Interviewer: An arginine stands out on this largely hydrophobic site, paired with an aspartate of the binder. The target is the AraC-type arabinose-binding/dimerisation domain-containing protein from Lentilactobacillus kisonensis, possibly just one domain of it.

The target sequence: MPRLEDHYISISCLPLPTFIQGGYAIFEPGENHPNRNDLQYFLLIFIVKGQLFISEDGENYTINANEMFILLPRHHHYSWKPTETQTEYYWVHFSITGKWVQAKEPVKVGSEIDIPTLHYFTPTVTMYLKKKRSFTNKENLFSLINRILKIVPTKTTLASGKPNNYLLIYYK

The starting design, a 63-residue minibinder: SSNQAFIFLLGATADISKEQAREIAEEQLKEVADDDDDVEIFIVSLDDDDGDSFFFFFIVIRR

How do they meet?

Designer: That arginine is the target's Arg133, and its partner is the binder's Asp48. The binder's first two strands form backbone hydrogen bonds with the target, while its third strand and helix add side-chain packing. All structures and effects on binding here are computed predictions, not measurements.

Interviewer: What does valine 60 to alanine do, in the binder's third strand?

Designer: It is predicted to be neutral, so the parent sequence stays. Valine touches the target's Ile151 and Val152, while alanine reaches only Ile151. The Val152 contact seems dispensable.

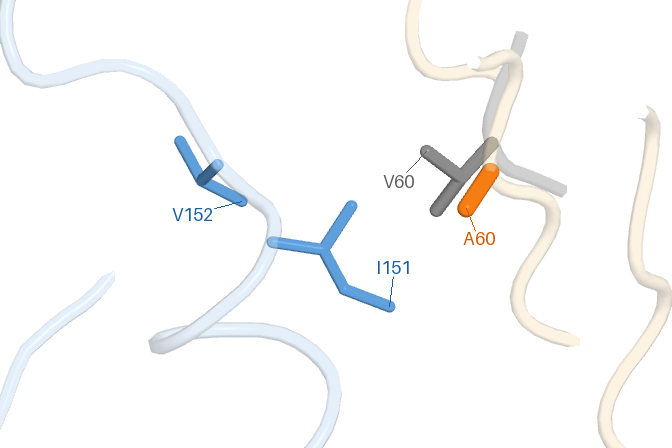
Valine 60 to alanine beside Ile151 and Val152, with the old side chain gray, the new one orange and target residues blue. Only one of the repeated predictions is pictured each time, with dashes for its possible hydrogen bonds; the text counts only contacts that most of the models share.

Interviewer: And leucine 9 to isoleucine, in the first strand?

Designer: That design ranks higher and becomes the parent sequence. Both side chains lie against the target's Met127 and Leu129, so the contacts don't explain the gain. Isoleucine's branching near the backbone generally suits strands, which may help.

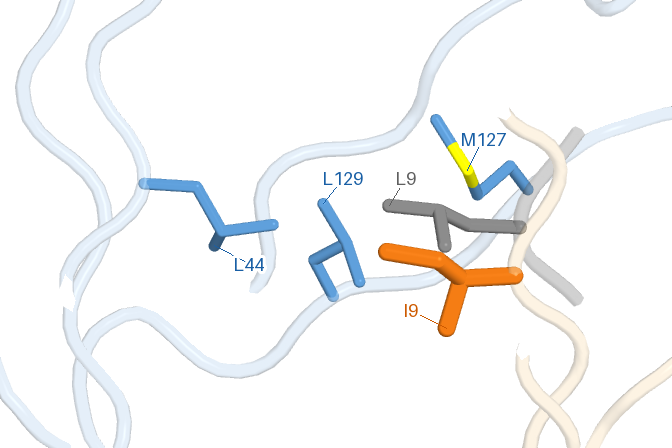
Leucine 9 to isoleucine, with the target's Leu44, Met127 and Leu129.

Interviewer: In the helix, what about glutamine 28 to glutamate?

Designer: A large predicted loss. Glutamine nestles against the target's Pro15, Leu16 and Ile113 and hydrogen-bonds to the Leu16 backbone. With glutamate, the binder cannot be placed reliably. Trading a hydrogen-bond donor for a charge probably suits these nonpolar surroundings poorly.

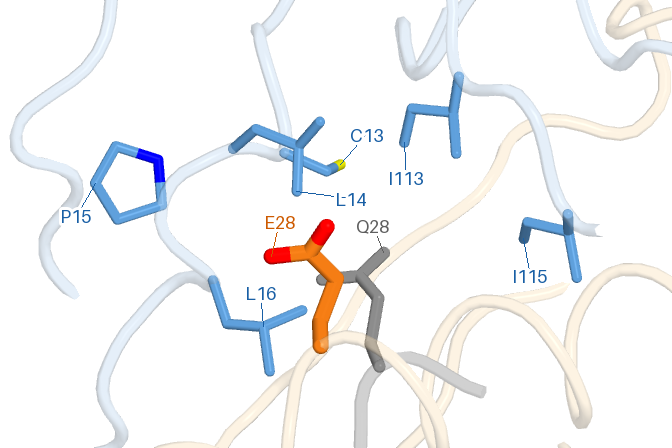
Glutamine 28 to glutamate, near target residues including Pro15, Leu16 and Ile113.

Interviewer: Phenylalanine 6 to threonine, in the first strand?

Designer: It ranks lower. The ring covers the target's Leu16, Pro17 and Thr18, whereas threonine finds no lasting partner. The binder shifts, and its Ala5 loses a backbone hydrogen bond to the target's Phe19, suggesting that the ring holds this strand in place.

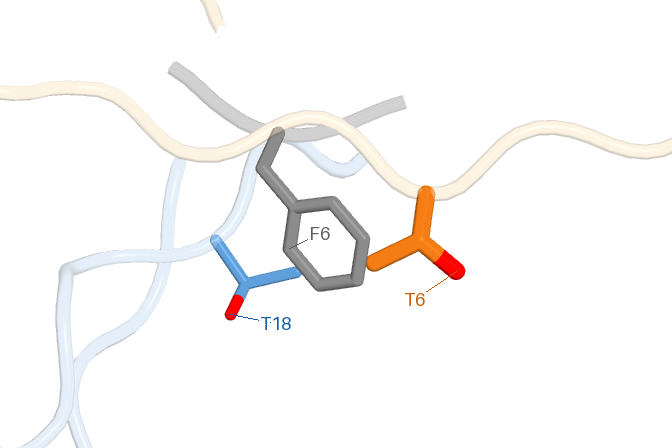
Phenylalanine 6 to threonine near the target's Thr18, with the old binder overlaid on the new pose.

Interviewer: How does threonine 13 to methionine fare, in the loop after that strand?

Designer: We expect a much weaker binder. Threonine only grazes the target's Pro106 and Tyr128, yet methionine leaves the binding arrangement uncertain. There may be little room for a longer side chain.

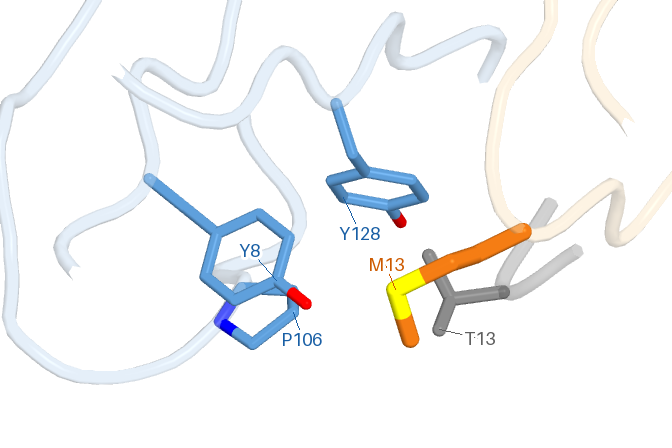
Threonine 13 to methionine, with the target's Tyr8, Pro106 and Tyr128.

Interviewer: What about glutamine 28 to asparagine?

Designer: It ranks far lower, again without a dependable pose. Asparagine keeps the amide but is one carbon shorter, so it may fall short of the target's Leu16 backbone. Taken with glutamate, this suggests that both length and chemistry matter.

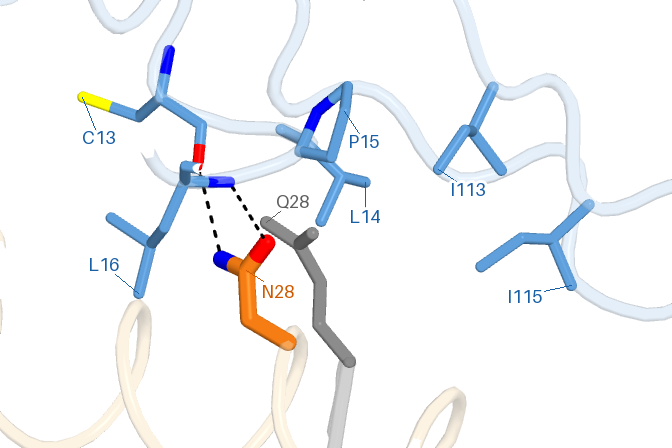
Glutamine 28 to asparagine, near target residues including Pro15, Leu16 and Ile113.

Interviewer: Glycine 11 to aspartate, in the first strand?

Designer: This is predicted to be beneficial and is carried forward. Glycine makes no consistent contact, while aspartate forms a salt bridge with the target's Arg133. Offering that positive charge another acidic partner is the likely reason.

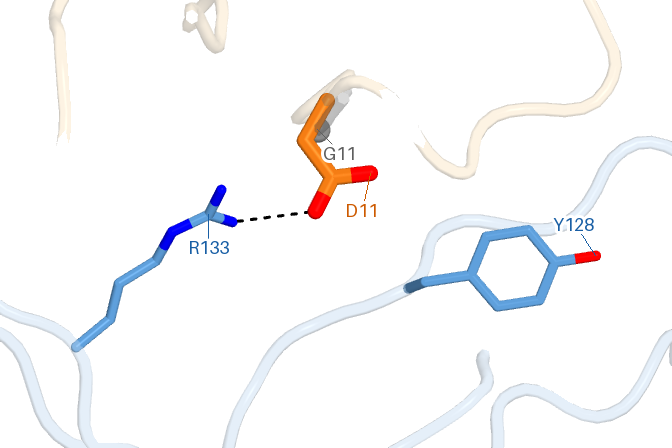
Glycine 11 to aspartate, with the target's Tyr128 and Arg133.

Interviewer: Suppose phenylalanine 8 to tyrosine in that strand comes with glutamine 20 to asparagine and glutamate 27 to leucine in the helix?

Designer: Together they bring a large predicted loss. Tyrosine keeps the target's Cys13 and Leu16 but lets go of Val125 and Met127. Position 20 loses a faint touch on the target's Phe121, and position 27 gives up both its packing against Ile115 and its hydrogen bond to Thr117. No single substitution can be blamed.

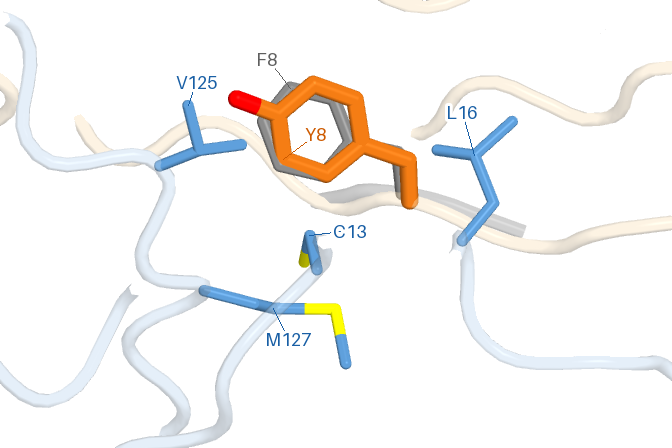
Phenylalanine 8 to tyrosine, with the target's Cys13, Leu16, Val125 and Met127.

Interviewer: And phenylalanine 54 to isoleucine, in the third strand?

Designer: The result is expected to be a weaker binder. Phenylalanine spans the target's Met68, Arg133 and Phe135, but isoleucine retains only Arg133. A broad ring apparently fills this spot better.

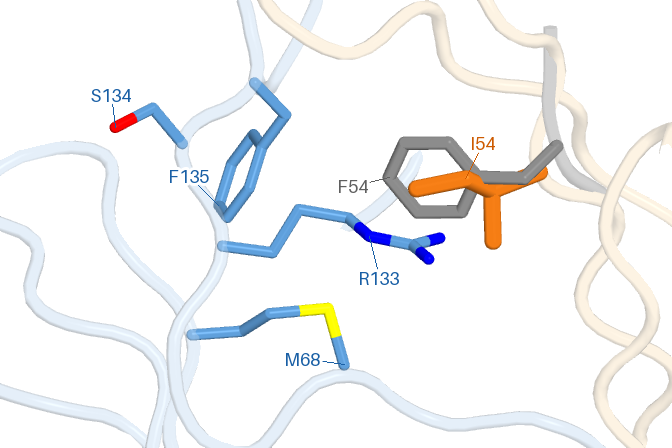
Phenylalanine 54 to isoleucine, with the target's Met68, Arg133, Ser134 and Phe135.

Interviewer: What follows from glutamate 23 to arginine, in the helix?

Designer: The ranking hardly moves, and the parent sequence is kept. Glutamate has no regular partner, while arginine reaches the target's Phe121. Neither that contact nor the reversed charge seems to count for much.

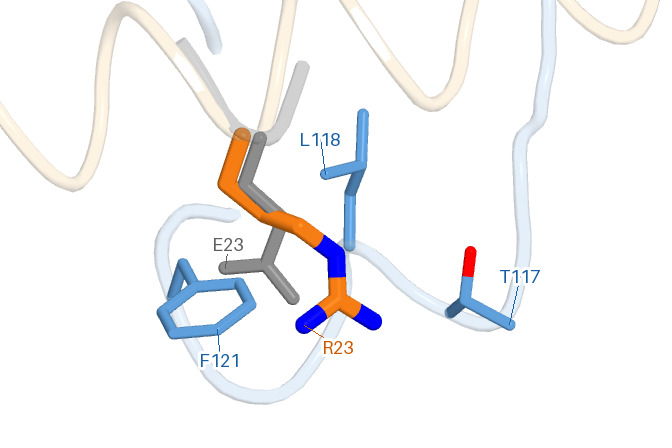
Glutamate 23 to arginine, with the target's Thr117, Leu118 and Phe121.

Interviewer: Aspartate 15 to serine, in the loop after the first strand?

Designer: That is predicted to be deleterious. Aspartate rests against the target's Tyr128 and hydrogen-bonds to it, whereas serine merely brushes Lys108. Losing that hold on the tyrosine may account for the drop.

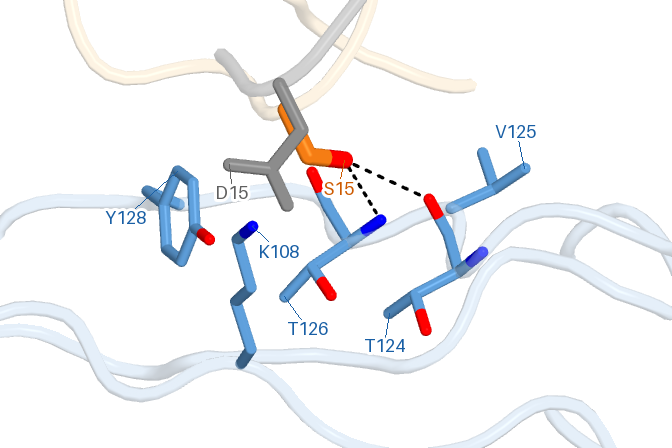
Aspartate 15 to serine, near target residues including Lys108 and Tyr128.

Interviewer: What about combining phenylalanine 6 to methionine, aspartate 11 to valine and phenylalanine 54 to tryptophan?

Designer: The design ranks far lower, with no trustworthy placement on the target. It removes the ring over the target's Leu16 and the salt bridge from position 11 to Arg133, and enlarges the ring beside Met68. Any of these could contribute.

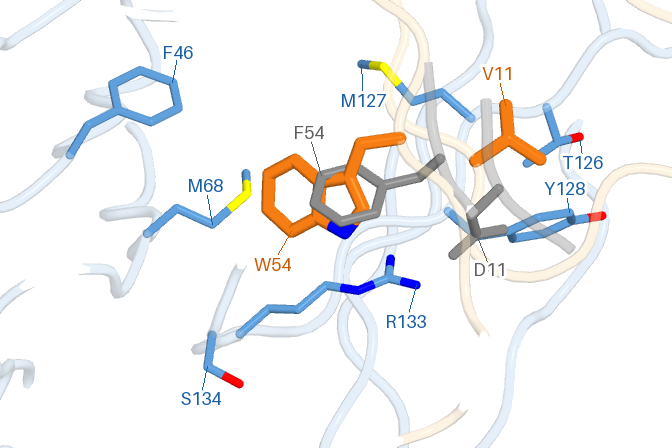
Aspartate 11 to valine and phenylalanine 54 to tryptophan, overlaid on the earlier pose near target residues including Met68 and Arg133.

Interviewer: Threonine 13 to phenylalanine?

Designer: A large predicted loss. In this parent sequence threonine sits against the target's Tyr128, and phenylalanine also reaches the target's Tyr8 and Pro106. The added contacts don't explain the drop, but together with methionine the result suggests that bulk is unwelcome in this loop.

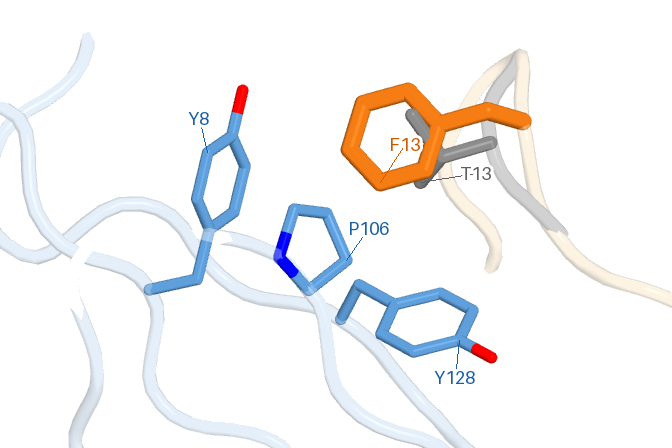
Threonine 13 to phenylalanine, with the target's Tyr8, Pro106 and Tyr128.

Interviewer: And phenylalanine 6 to leucine?

Designer: It is expected to be a much weaker binder. The pose shifts, and leucine trades the target's Leu16, Pro17 and Thr18 for Asn165, Tyr166 and Leu167, with a backbone hydrogen bond to Tyr166. Hydrophobicity alone seems insufficient: as with threonine, the original seating is lost with the ring.

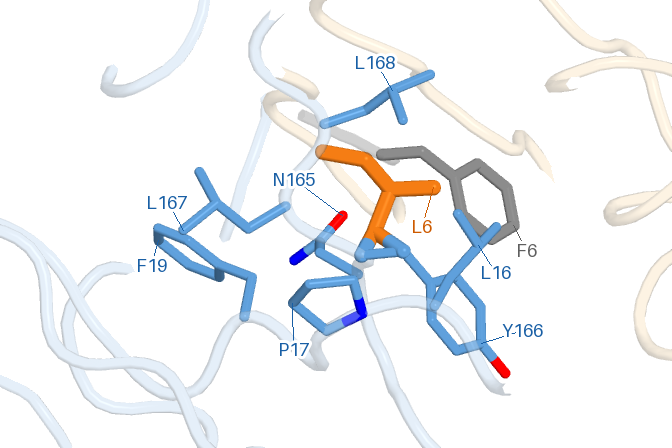
Phenylalanine 6 to leucine, near target residues including Leu16, Pro17, Asn165, Tyr166 and Leu167.

Interviewer: How about phenylalanine 8 to methionine, with phenylalanine 42 to glutamate and aspartate 47 to lysine in the second strand?

Designer: The combination is a predicted gain and becomes the parent sequence. Methionine keeps the target's Cys13 and Leu16 but drops Val125 and Met127, just as tyrosine does, so that loss need not be costly. Glutamate stays against the target's Leu144, leaves Ile148 and turns packing on Arg147 into a salt bridge. Lysine preserves the backbone hydrogen bonds to the target's Thr136. The salt bridge is a plausible contributor, but no substitution is isolated. The binder's Asp15 also loses its hydrogen bond to the target's Tyr128, so that bond appears not to be essential.

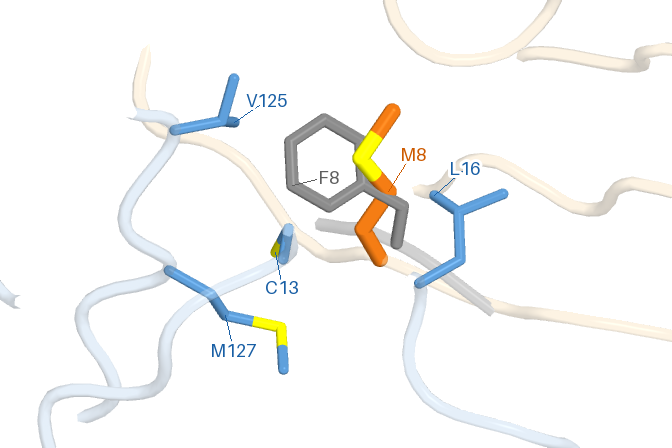
Phenylalanine 8 to methionine, with the target's Cys13, Leu16, Val125 and Met127.

Interviewer: Serine 2 to glutamate, at the binder's amino terminus?

Designer: It is predicted to be neutral and is not adopted. Neither residue engages the target consistently, so the added charge probably has nothing to act on.

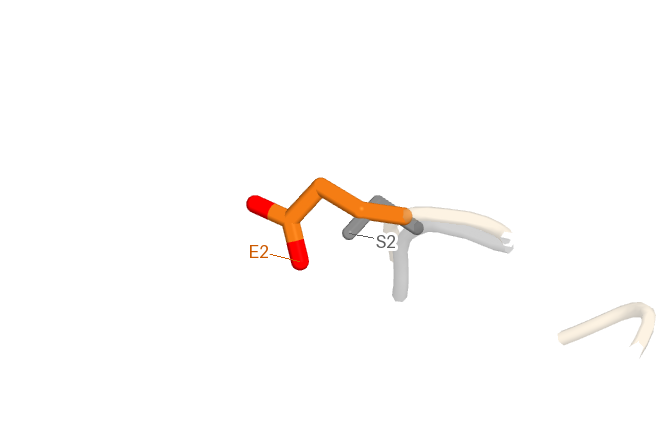
Serine 2 to glutamate, with no target residue close enough to be drawn.

Interviewer: Which design is best overall?

Designer: The one carrying leucine 9 to isoleucine, glycine 11 to aspartate, phenylalanine 8 to methionine, phenylalanine 42 to glutamate and aspartate 47 to lysine. It ranks far higher than the start, and its interface is predicted with confidence.

Its sequence: SSNQAFIMILDATADISKEQAREIAEEQLKEVADDDDDVEIEIVSLKDDDGDSFFFFFIVIRR

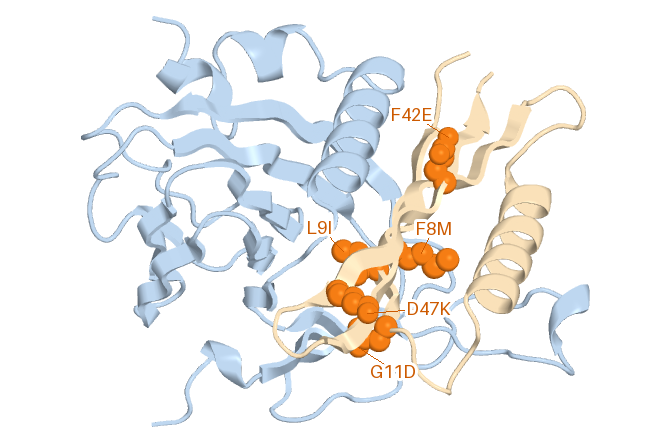
The whole final complex, with the target pale blue, the binder pale orange and side chains that differ from the start as orange spheres.

Interviewer: So what does this target want from a binder?

Designer: The predictions favor strands that hydrogen-bond to the target's backbone at Pro17, Phe19 and Thr136, supported by well-fitted hydrophobic side chains. On the binder, that means phenylalanine at 6 over the target's Leu16 to Thr18, isoleucine at 9 against Met127 and Leu129, and phenylalanine at 54 beside Met68 and Phe135. The binder's Val44, Leu46, Phe56 and Phe58 cover the target helix bearing Leu141, Leu144 and Ile148, though no design varies them.

Among the binder's polar residues, the predictions favor glutamine at 28 for the target's Leu16 backbone, aspartate at 11 for Arg133, and aspartate over serine at 15. Glutamate at 42 complements the target's Arg147, though its support comes only from a combined design. Binder positions 2, 23 and 60 tolerate the substitutions tried. The changes to avoid are bulk at 13, giving up the rings at 6 or 54, and shortening or charging the glutamine at 28.